Researcher: The target is a (2Fe-2S)-binding protein from Paenibacillus: MKEYFVAKETEVSEGGVVTVQAGKRVITVFKINDEFYAMNNTCPHKGASLCEGKIDKERKIVRCPWHLWDWSVETGELEAYTKKRLPVYTVKVIDGDILLYTK

The starting design is an 85-residue minibinder: NSEELRRRMLKYIRLLKKAGTEEEEDRLYEEIKEKEGEDLGDNVFYIVKQVKEGKFSREDIREVLRREFPELSEEVIEELVREIL

In silico complex, binder last:
Amino acid sequence: MKEYFVAKETEVSEGGVVTVQAGKRVITVFKINDEFYAMNNTCPHKGASLCEGKIDKERKIVRCPWHLWDWSVETGELEAYTKKRLPVYTVKVIDGDILLYTK
Amino acid sequence: NSEELRRRMLKYIRLLKKAGTEEEEDRLYEEIKEKEGEDLGDNVFYIVKQVKEGKFSREDIREVLRREFPELSEEVIEELVREIL
């Protein structure tokens, strides 16, 4: 398991987004309701950047900016069709550091 | 052409709206992709599903249709919006 530093917890406001290069992957990290969620930054539909999407805090989804596909930040599933999904990753806060884990 | 695209989209919108189960919706989705291609299938299925679930506004429908199907006139887009809602 590989560990990546994302940011200091105090540097990310509610609704904030941080994008991390994790090896060859670009991963976006969202702060939603004081928790952090990580997923692949590339929408698998047409390749839009999910870091530019709109967050719905109640549904815990990011809405892709191009075709408004709603992705669960918890599971990576497309909300309307759960057979489509994108990678999600574990995030932990340790000693004020936001840390991302990939396999 | 644009008129034929309009007719095909209206056909599948009506079928997806009438679908009474998720299994029927998913089967129609796969059929549309097979017959019409992924772009038409993905967008028609997704828009109708999101509207049935109350997650898409009228303007959301317009935004997606304009972006994915730029060959459609605004008049046709409004017709499609009315049918989807």
């Amino acid at each position: 398991m590989k560990e990546y530093f994302v940011a200091k917890e105090t540097e990310v406001s509610e609704g904030g987004v941080v994008t991390v290069q994790a090896g060859k992957r670009v991963i976006t990290v969202f702060k939603i309701n004081d928790e952090f969620y990580a997923m692949n930054n590339t929408c698998p539909h047409k390749g839009a950047s999910l870091c530019e999407g709109k967050i719905d805090k109640e549904r815990k989804i990011v809405r892709c900016p191009w075709h408004l596909w709603d992705w669960s930040v918890e599971t990576g599933e497309l909300e309307a069709y759960t057979k489509k999904r994108l990678p999600v990753y574990t995030v932990k806060v340790i000693d004020g550091d936001i840390l991302l884990y990939t396999k | 052409n644009s008129e034929e695209l309009r007719r095909r989209m209206l056909k599948y919108i009506r079928l997806l709206k009438k679908a009474g189960t998720e299994e029927e919706e998913d089967r129609l989705y796969e059929e549309i992709k097979e017959k019409e291609g992924e772009d038409l299938g993905d967008n028609v299925f997704y828009i109708v599903k999101q509207v049935k679930e109350g997650k898409f506004s009228r303007e959301d429908i317009r935004e997606v249709l304009r972006r994915e199907f730029p060959e459609l006139s605004e008049e046709v887009i409004e017709e499609l919006v009315r049918e989807i809602l």

How does it sit?

Modeller: Mainly on its third and fourth helices. Binder Tyr46 lies against target Leu68, Trp69, Leu78 and Ala80, while binder Asp39 and Asp60 pair with target Lys46 and Arg63. All structures and outcomes here are predictions, with no measurements behind them.

Researcher: Take alanine in place of Ser2, methionine in place of Gln50, arginine in place of Lys55 and tyrosine in place of Phe56. On the target, Gln50 hydrogen-bonds to Asp70, Lys55 meets Arg59, Arg63 and Glu79, Phe56 touches Arg63 and Leu68, and Ser2 has no steady partner. What's the binding outcome?

Modeller: A predicted improvement, making this the current lead. Met50 rests on target Asp70, Arg55 lacks the salt bridge to Glu79, and Tyr56 adds hydrogen bonds to the target backbone at His67 and Leu68. That hydroxyl may help, though no mutation is isolated.

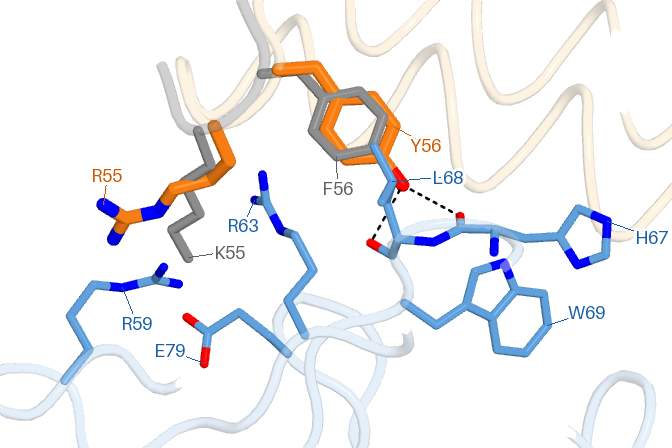
Arginine in place of Lys55 and tyrosine in place of Phe56, old side chains gray and new orange, with target residues including Arg63 and Leu68 in blue. In every panel, a dashed line is a polar contact in that particular model; the text goes by what most predictions agree on, which may be fewer bonds.

Researcher: Binder Asp42 touches target Trp69, while binder Arg67 touches His67 and bonds to Trp66's backbone. Is leucine in place of Asp42, with histidine in place of Arg67, an upgrade or a downgrade?

Modeller: A large predicted downgrade. Leu42 meets target Trp69, Tyr81 and Lys84, and the new histidine stays in contact but loses the backbone bond. Either that loss or removing an acid near Lys84 could be responsible.

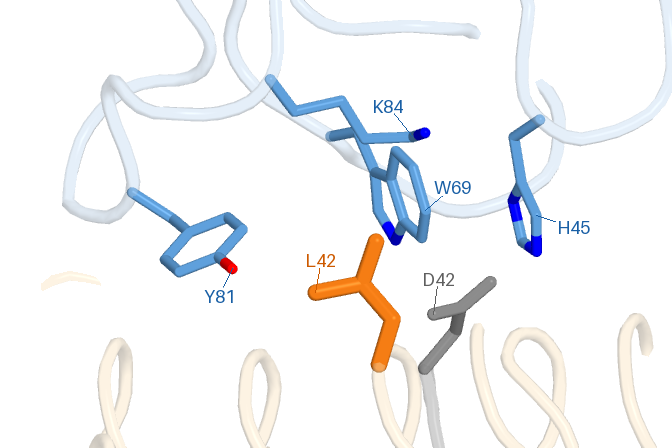
Leucine in place of Asp42, beside target Trp69, Tyr81 and Lys84.

Researcher: Consider phenylalanine in place of Tyr29, glutamine in place of Asp39, aspartate in place of Tyr56 and leucine in place of Glu68. Tyr29 touches target Tyr81 and Lys84, Tyr56 holds Leu68, and both original acids pair with Lys46. How does recognition respond?

Modeller: It is predicted to suffer badly, and no reliable bound arrangement emerges. Losing the Tyr56 ring and both partners of target Lys46 may contribute.

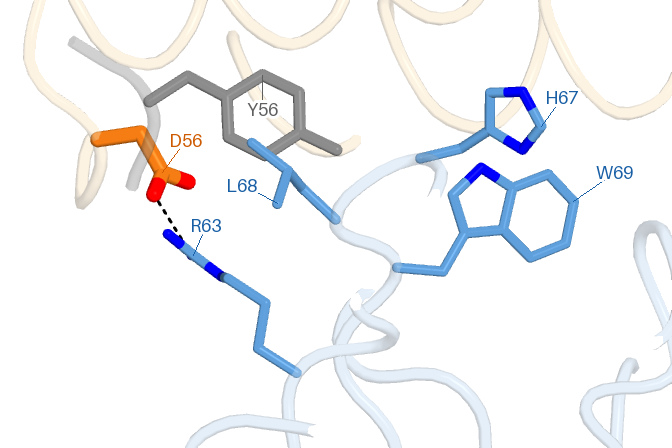
Aspartate in place of Tyr56, with target Arg63, His67 and Leu68.

Researcher: Binder Glu68 pairs with target Lys46 and hydrogen-bonds to His67. Is the effect of aspartate in place of Glu68 positive, negative or null?

Modeller: Strongly negative for predicted affinity. Aspartate keeps the His67 bond but loses the salt bridge, and the binder's loop loses contacts with target Arg59 and Arg63. The charge is unchanged, so shorter reach is the likely problem.

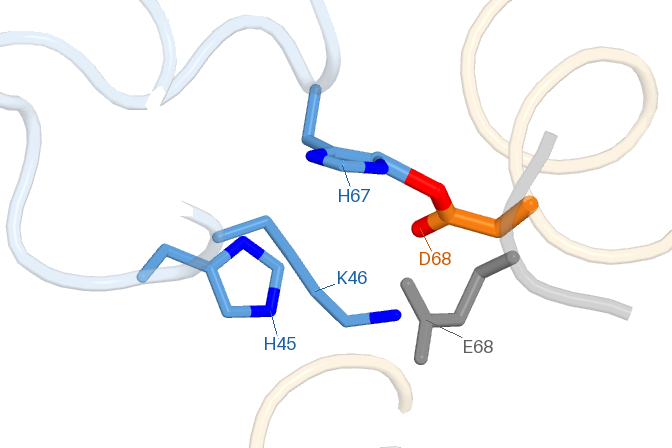
Aspartate in place of Glu68, near target His45, Lys46 and His67.

Researcher: Binder Tyr29 touches target Tyr81 and Lys84, while Tyr46 covers Trp69 and Leu78 and bonds to the backbone of Asp70 and Glu79. What follows from isoleucine in place of Tyr29 and asparagine in place of Tyr46?

Modeller: Modelled binding becomes much weaker, with no trustworthy placement. Removing both rings may cost too much packing, but neither mutation can be blamed alone.

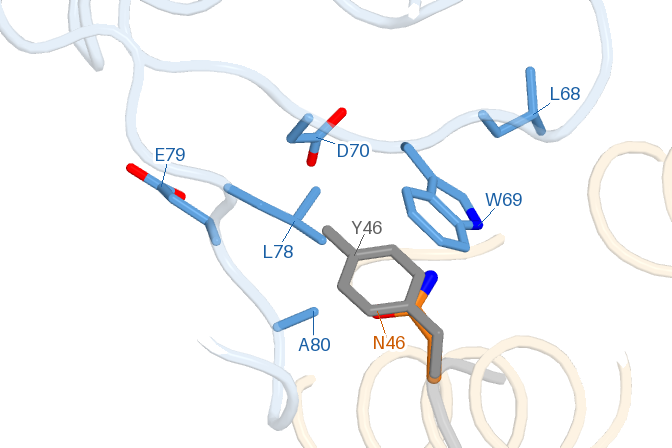
Asparagine in place of Tyr46, with target Trp69, Asp70 and Leu78.

Researcher: Binder Glu53 only grazes target Ala80. Is lysine in place of Glu53 worth it?

Modeller: Probably, yes. A gain is predicted, and this becomes the current lead. Lys53 settles against Ala80. With target Glu79 nearby, exchanging a negative charge for a positive one plausibly relieves repulsion.

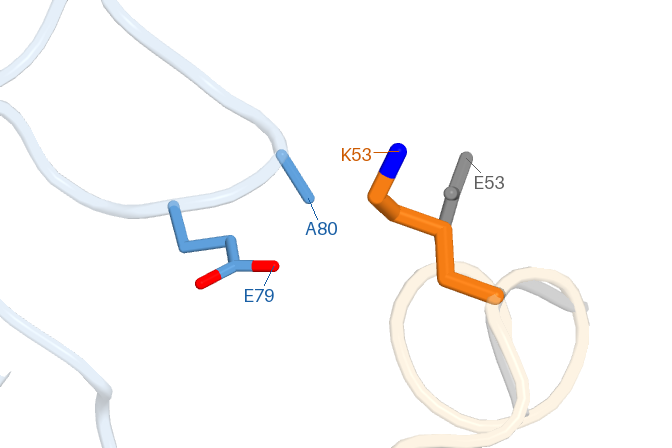
Lysine in place of Glu53, beside target Glu79 and Ala80.

Researcher: Binder Asn43 brushes target His45 and His67, and binder Glu63 brushes Pro65 and Leu68. What's the outcome of serine in place of Asn43 with isoleucine in place of Glu63?

Modeller: A computed improvement, and both carry forward. Ser43 makes no lasting contact, while Ile63 lies against target Leu68. A hydrophobic neighbour probably suits that leucine better than an acid, although the serine may contribute.

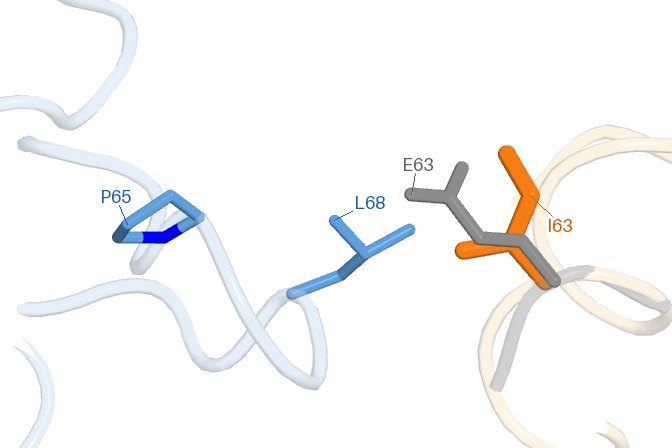
Isoleucine in place of Glu63, beside target Pro65 and Leu68.

Researcher: Now arginine in place of Lys11, leucine in place of Tyr29, valine in place of Lys53 and leucine in place of Ile63. Lys11 is off the interface; the others touch target Tyr81, Ala80 and Leu68, respectively. Is this a step up or down from the current lead?

Modeller: Essentially a lateral move in the predictions, so it is not kept. Both leucines preserve their contacts, and Val53 skims Ala80. Binder Asp42 gains a salt bridge to target Lys84 while Glu68 loses its own, so the effects may cancel.

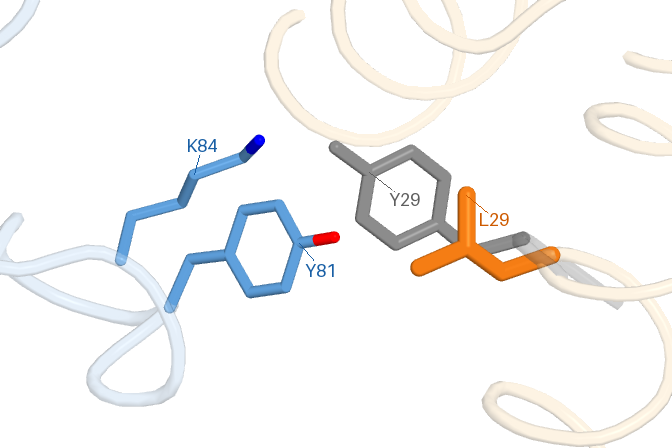
Leucine in place of Tyr29, near target Tyr81 and Lys84.

Researcher: Binder Asp26 touches target Tyr81, Met50 touches Asp70 and Glu79, and Tyr56 and Ile63 share Leu68. How is recognition affected by tyrosine in place of Asp26, arginine in place of Met50, methionine in place of Tyr56 and glutamate in place of Ile63?

Modeller: Predicted recognition suffers greatly. Tyr26 reaches target Tyr81 and Lys83, but Met56 and Glu63 hold nothing steadily, and Arg50 sits near target Arg63. Lost packing around Leu68 and charge repulsion are plausible causes.

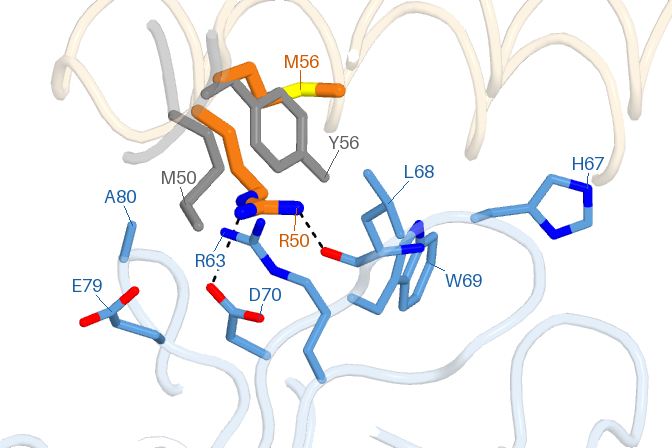
Arginine in place of Met50 and methionine in place of Tyr56, with target Arg63, Leu68 and Asp70.

Researcher: Take glycine in place of Asp26, phenylalanine in place of Tyr29, lysine in place of Asp39 and asparagine in place of Tyr46. Asp26 and Tyr29 touch target Tyr81, Asp39 pairs with Lys46, and Tyr46 covers Trp69 and Leu78. Positive, negative or null?

Modeller: About null for computed affinity, so the current lead stays. Gly26 and Lys39 disengage, Phe29 keeps target Tyr81, and Asn46 touches Trp69 and Ala80. A new salt bridge from binder Lys53 to target Glu79 may compensate. Tyr46 thus appears replaceable in some settings.

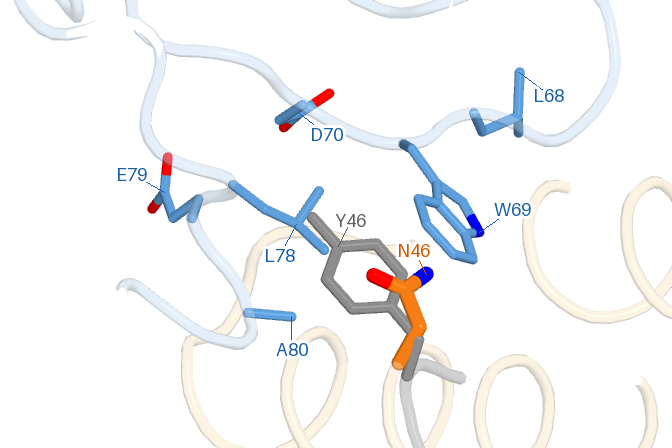
Asparagine in place of Tyr46, near target Trp69, Glu79 and Ala80.

Researcher: What consequence comes of serine in place of Glu4, leucine in place of Tyr29, methionine in place of Glu68 and threonine in place of Val76? Tyr29 touches target Tyr81, Glu68 engages Lys46 and His67, and the others lie outside the interface.

Modeller: Predicted binding becomes stronger, and this mutant is now the current lead. Leu29 keeps target Tyr81, and binder Asp42 gains bonds to Tyr81 and Lys84. Met68 lies across target His45 and His67, so long, flexible packing may substitute for the salt bridge. The credit cannot be apportioned.

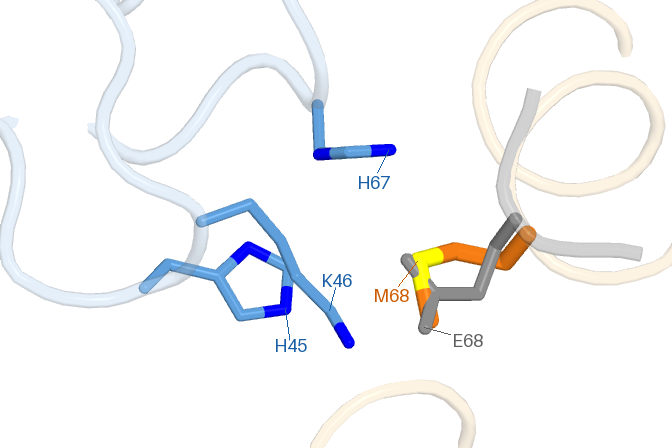
Methionine in place of Glu68, beside target His45, Lys46 and His67.

Researcher: Binder Asp39 forms a salt bridge with target Lys46. Is tyrosine in place of Asp39 worthwhile?

Modeller: Probably not; binding is predicted to fall. Tyrosine leans on Lys46 but cannot pair with its charge. The earlier mutant carrying Lys39 held level, but it still had Glu68, so this acid may matter more once that one is gone.

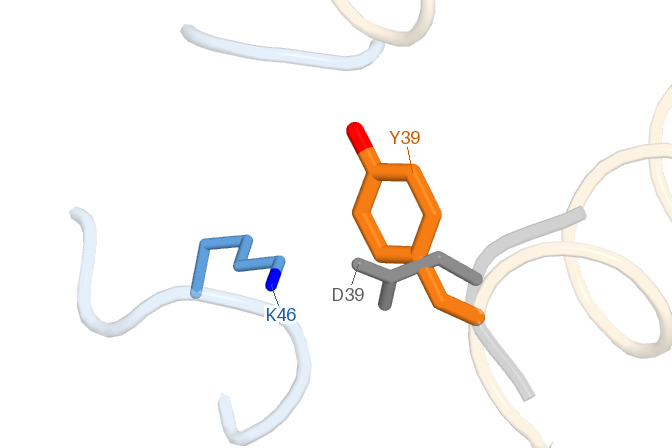
Tyrosine in place of Asp39, beside target Lys46.

Researcher: Binder Asp42 and Tyr46 both touch target Trp69 and Tyr81, Lys49 touches Ala80, and Val64 touches His67 and Leu68. What's the outcome of tryptophan in place of Asp42, lysine in place of Tyr46, methionine in place of Lys49 and leucine in place of Val64?

Modeller: A large predicted reduction. Without a dependable bound structure, I can only suspect crowding and lost hydrogen bonds at the centre of the interface.

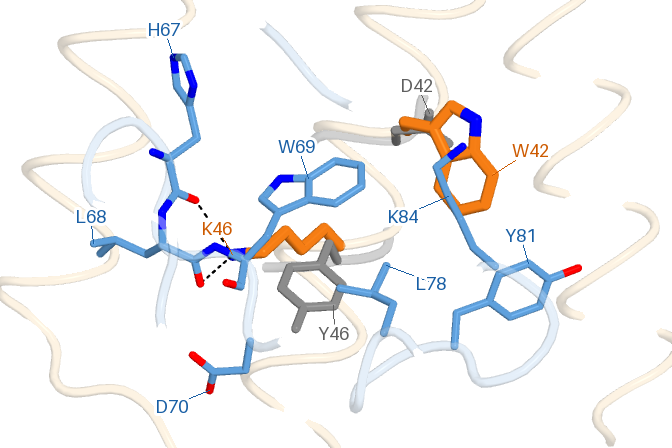
Lysine in place of Tyr46 and tryptophan in place of Asp42, with target Trp69 and Tyr81.

Researcher: Consider asparagine in place of Asp26, aspartate in place of Lys53, phenylalanine in place of Tyr56 and isoleucine in place of Arg67. Asp26 now has no regular partner, Lys53 touches target Glu79 and Ala80, and Tyr56 and Arg67 bond to the target backbone. Upgrade or downgrade?

Modeller: A severe predicted downgrade, with no convincing docked position. Phe56 and Ile67 cannot form side-chain hydrogen bonds, and Asp53 may repel target Glu79. Any of these could contribute.

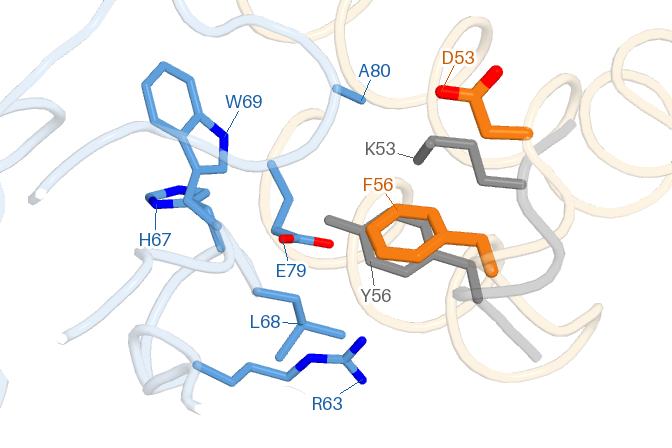
Phenylalanine in place of Tyr56 and aspartate in place of Lys53, with target Leu68 and Glu79.

Researcher: Binder Lys53 rests on target Glu79 and Ala80, while Arg55 now pairs with Glu79 and contacts Arg59 and Arg63. What do proline in place of Lys53 and threonine in place of Arg55 do to recognition?

Modeller: It is expected to suffer heavily. Pro53 loses contact, and Thr55 keeps only its backbone bond to target Arg63. Proline may distort the third helix, compounding the lost salt bridge.

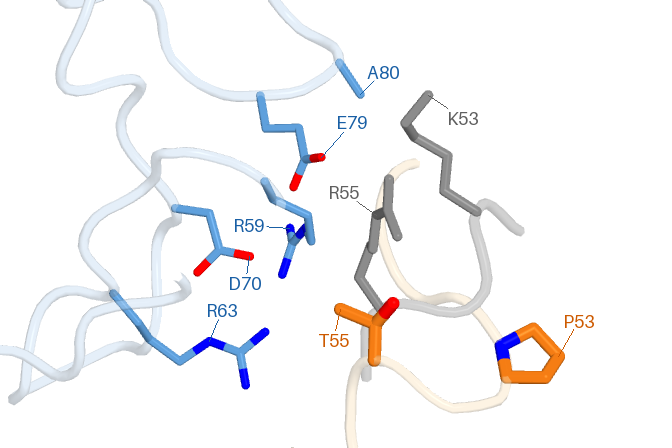
Threonine in place of Arg55 and proline in place of Lys53, near target Arg59, Arg63 and Glu79.

Researcher: Take histidine in place of Lys33, tyrosine in place of Phe45, histidine in place of Tyr46 and valine in place of Lys53. Lys33 grazes target Tyr81, Phe45 rests on it, Tyr46 spans Trp69, Leu78 and Tyr81, and Lys53 meets Glu79 and Ala80. Positive, negative or null?

Modeller: Strongly negative, as modelled. Tyr45 keeps target Tyr81 and Val53 keeps Ala80, but His46 holds only Trp69, without the backbone bonds to Asp70 and Glu79. Thinner central contacts, with no Lys53 to compensate, may explain it.

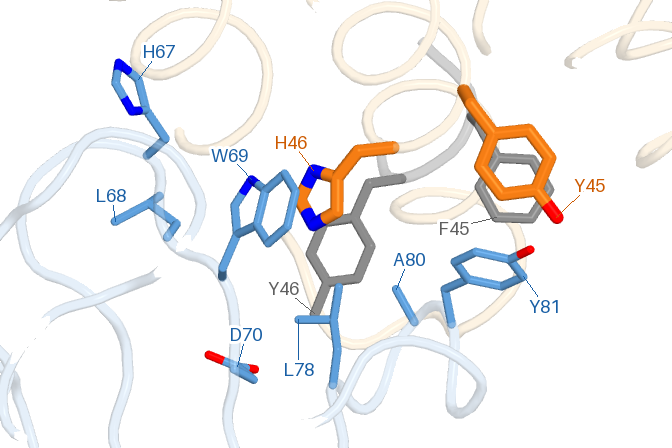
Histidine in place of Tyr46 and tyrosine in place of Phe45, with target Trp69, Leu78 and Tyr81.

Researcher: Which design comes out best?

Modeller: The mutant that introduced Met68, predicted to bind far better than the start and with a confidently modelled interface: NAESLRRRMLKYIRLLKKAGTEEEEDRLLEEIKEKEGEDLGDSVFYIVKMVKKGRYSREDIRIVLRRMFPELSEETIEELVREIL

It carries Ala2, Ser4, Leu29, Ser43, Met50, Lys53, Arg55, Tyr56, Ile63, Met68 and Thr76.

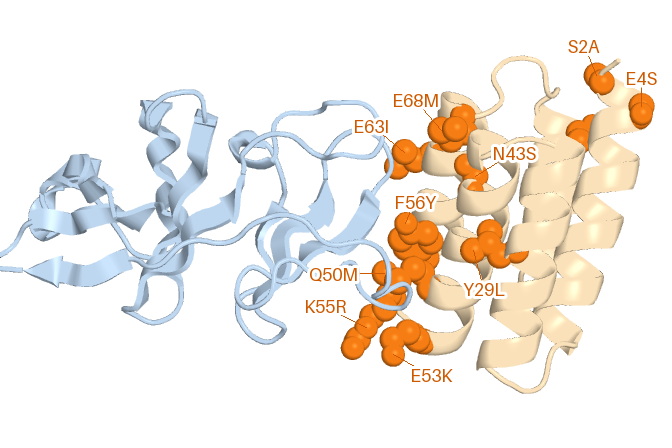
The final complex, target pale blue and binder pale orange, with side chains that differ from the start as orange spheres.

Researcher: What does this target want from a binder?

Modeller: The predictions favor packing combined with hydrogen bonds to the target backbone. Binder Tyr46 supplies both around target Trp69 and Asp70, and Tyr56 does so at Leu68, while binder Arg67 bonds to Pro65 and Trp66. Hydrophobic side chains suit binder positions 29 and 45 against target Tyr81, and 64 against Leu68. Position 68 seems to need length, as methionine provides beside target His45 and His67.

They also favor acids at binder positions 39, 42 and 60, facing target Lys46, Lys84 and Arg63, and positive side chains at 53 and 55, near Glu79. They argue against aspartate at 68 and tyrosine at 39. Less certainly, since these mutations came in groups, they discourage proline or aspartate at 53, arginine at 50, and giving up the backbone bonds made by Tyr46, Tyr56 or Arg67 without compensation.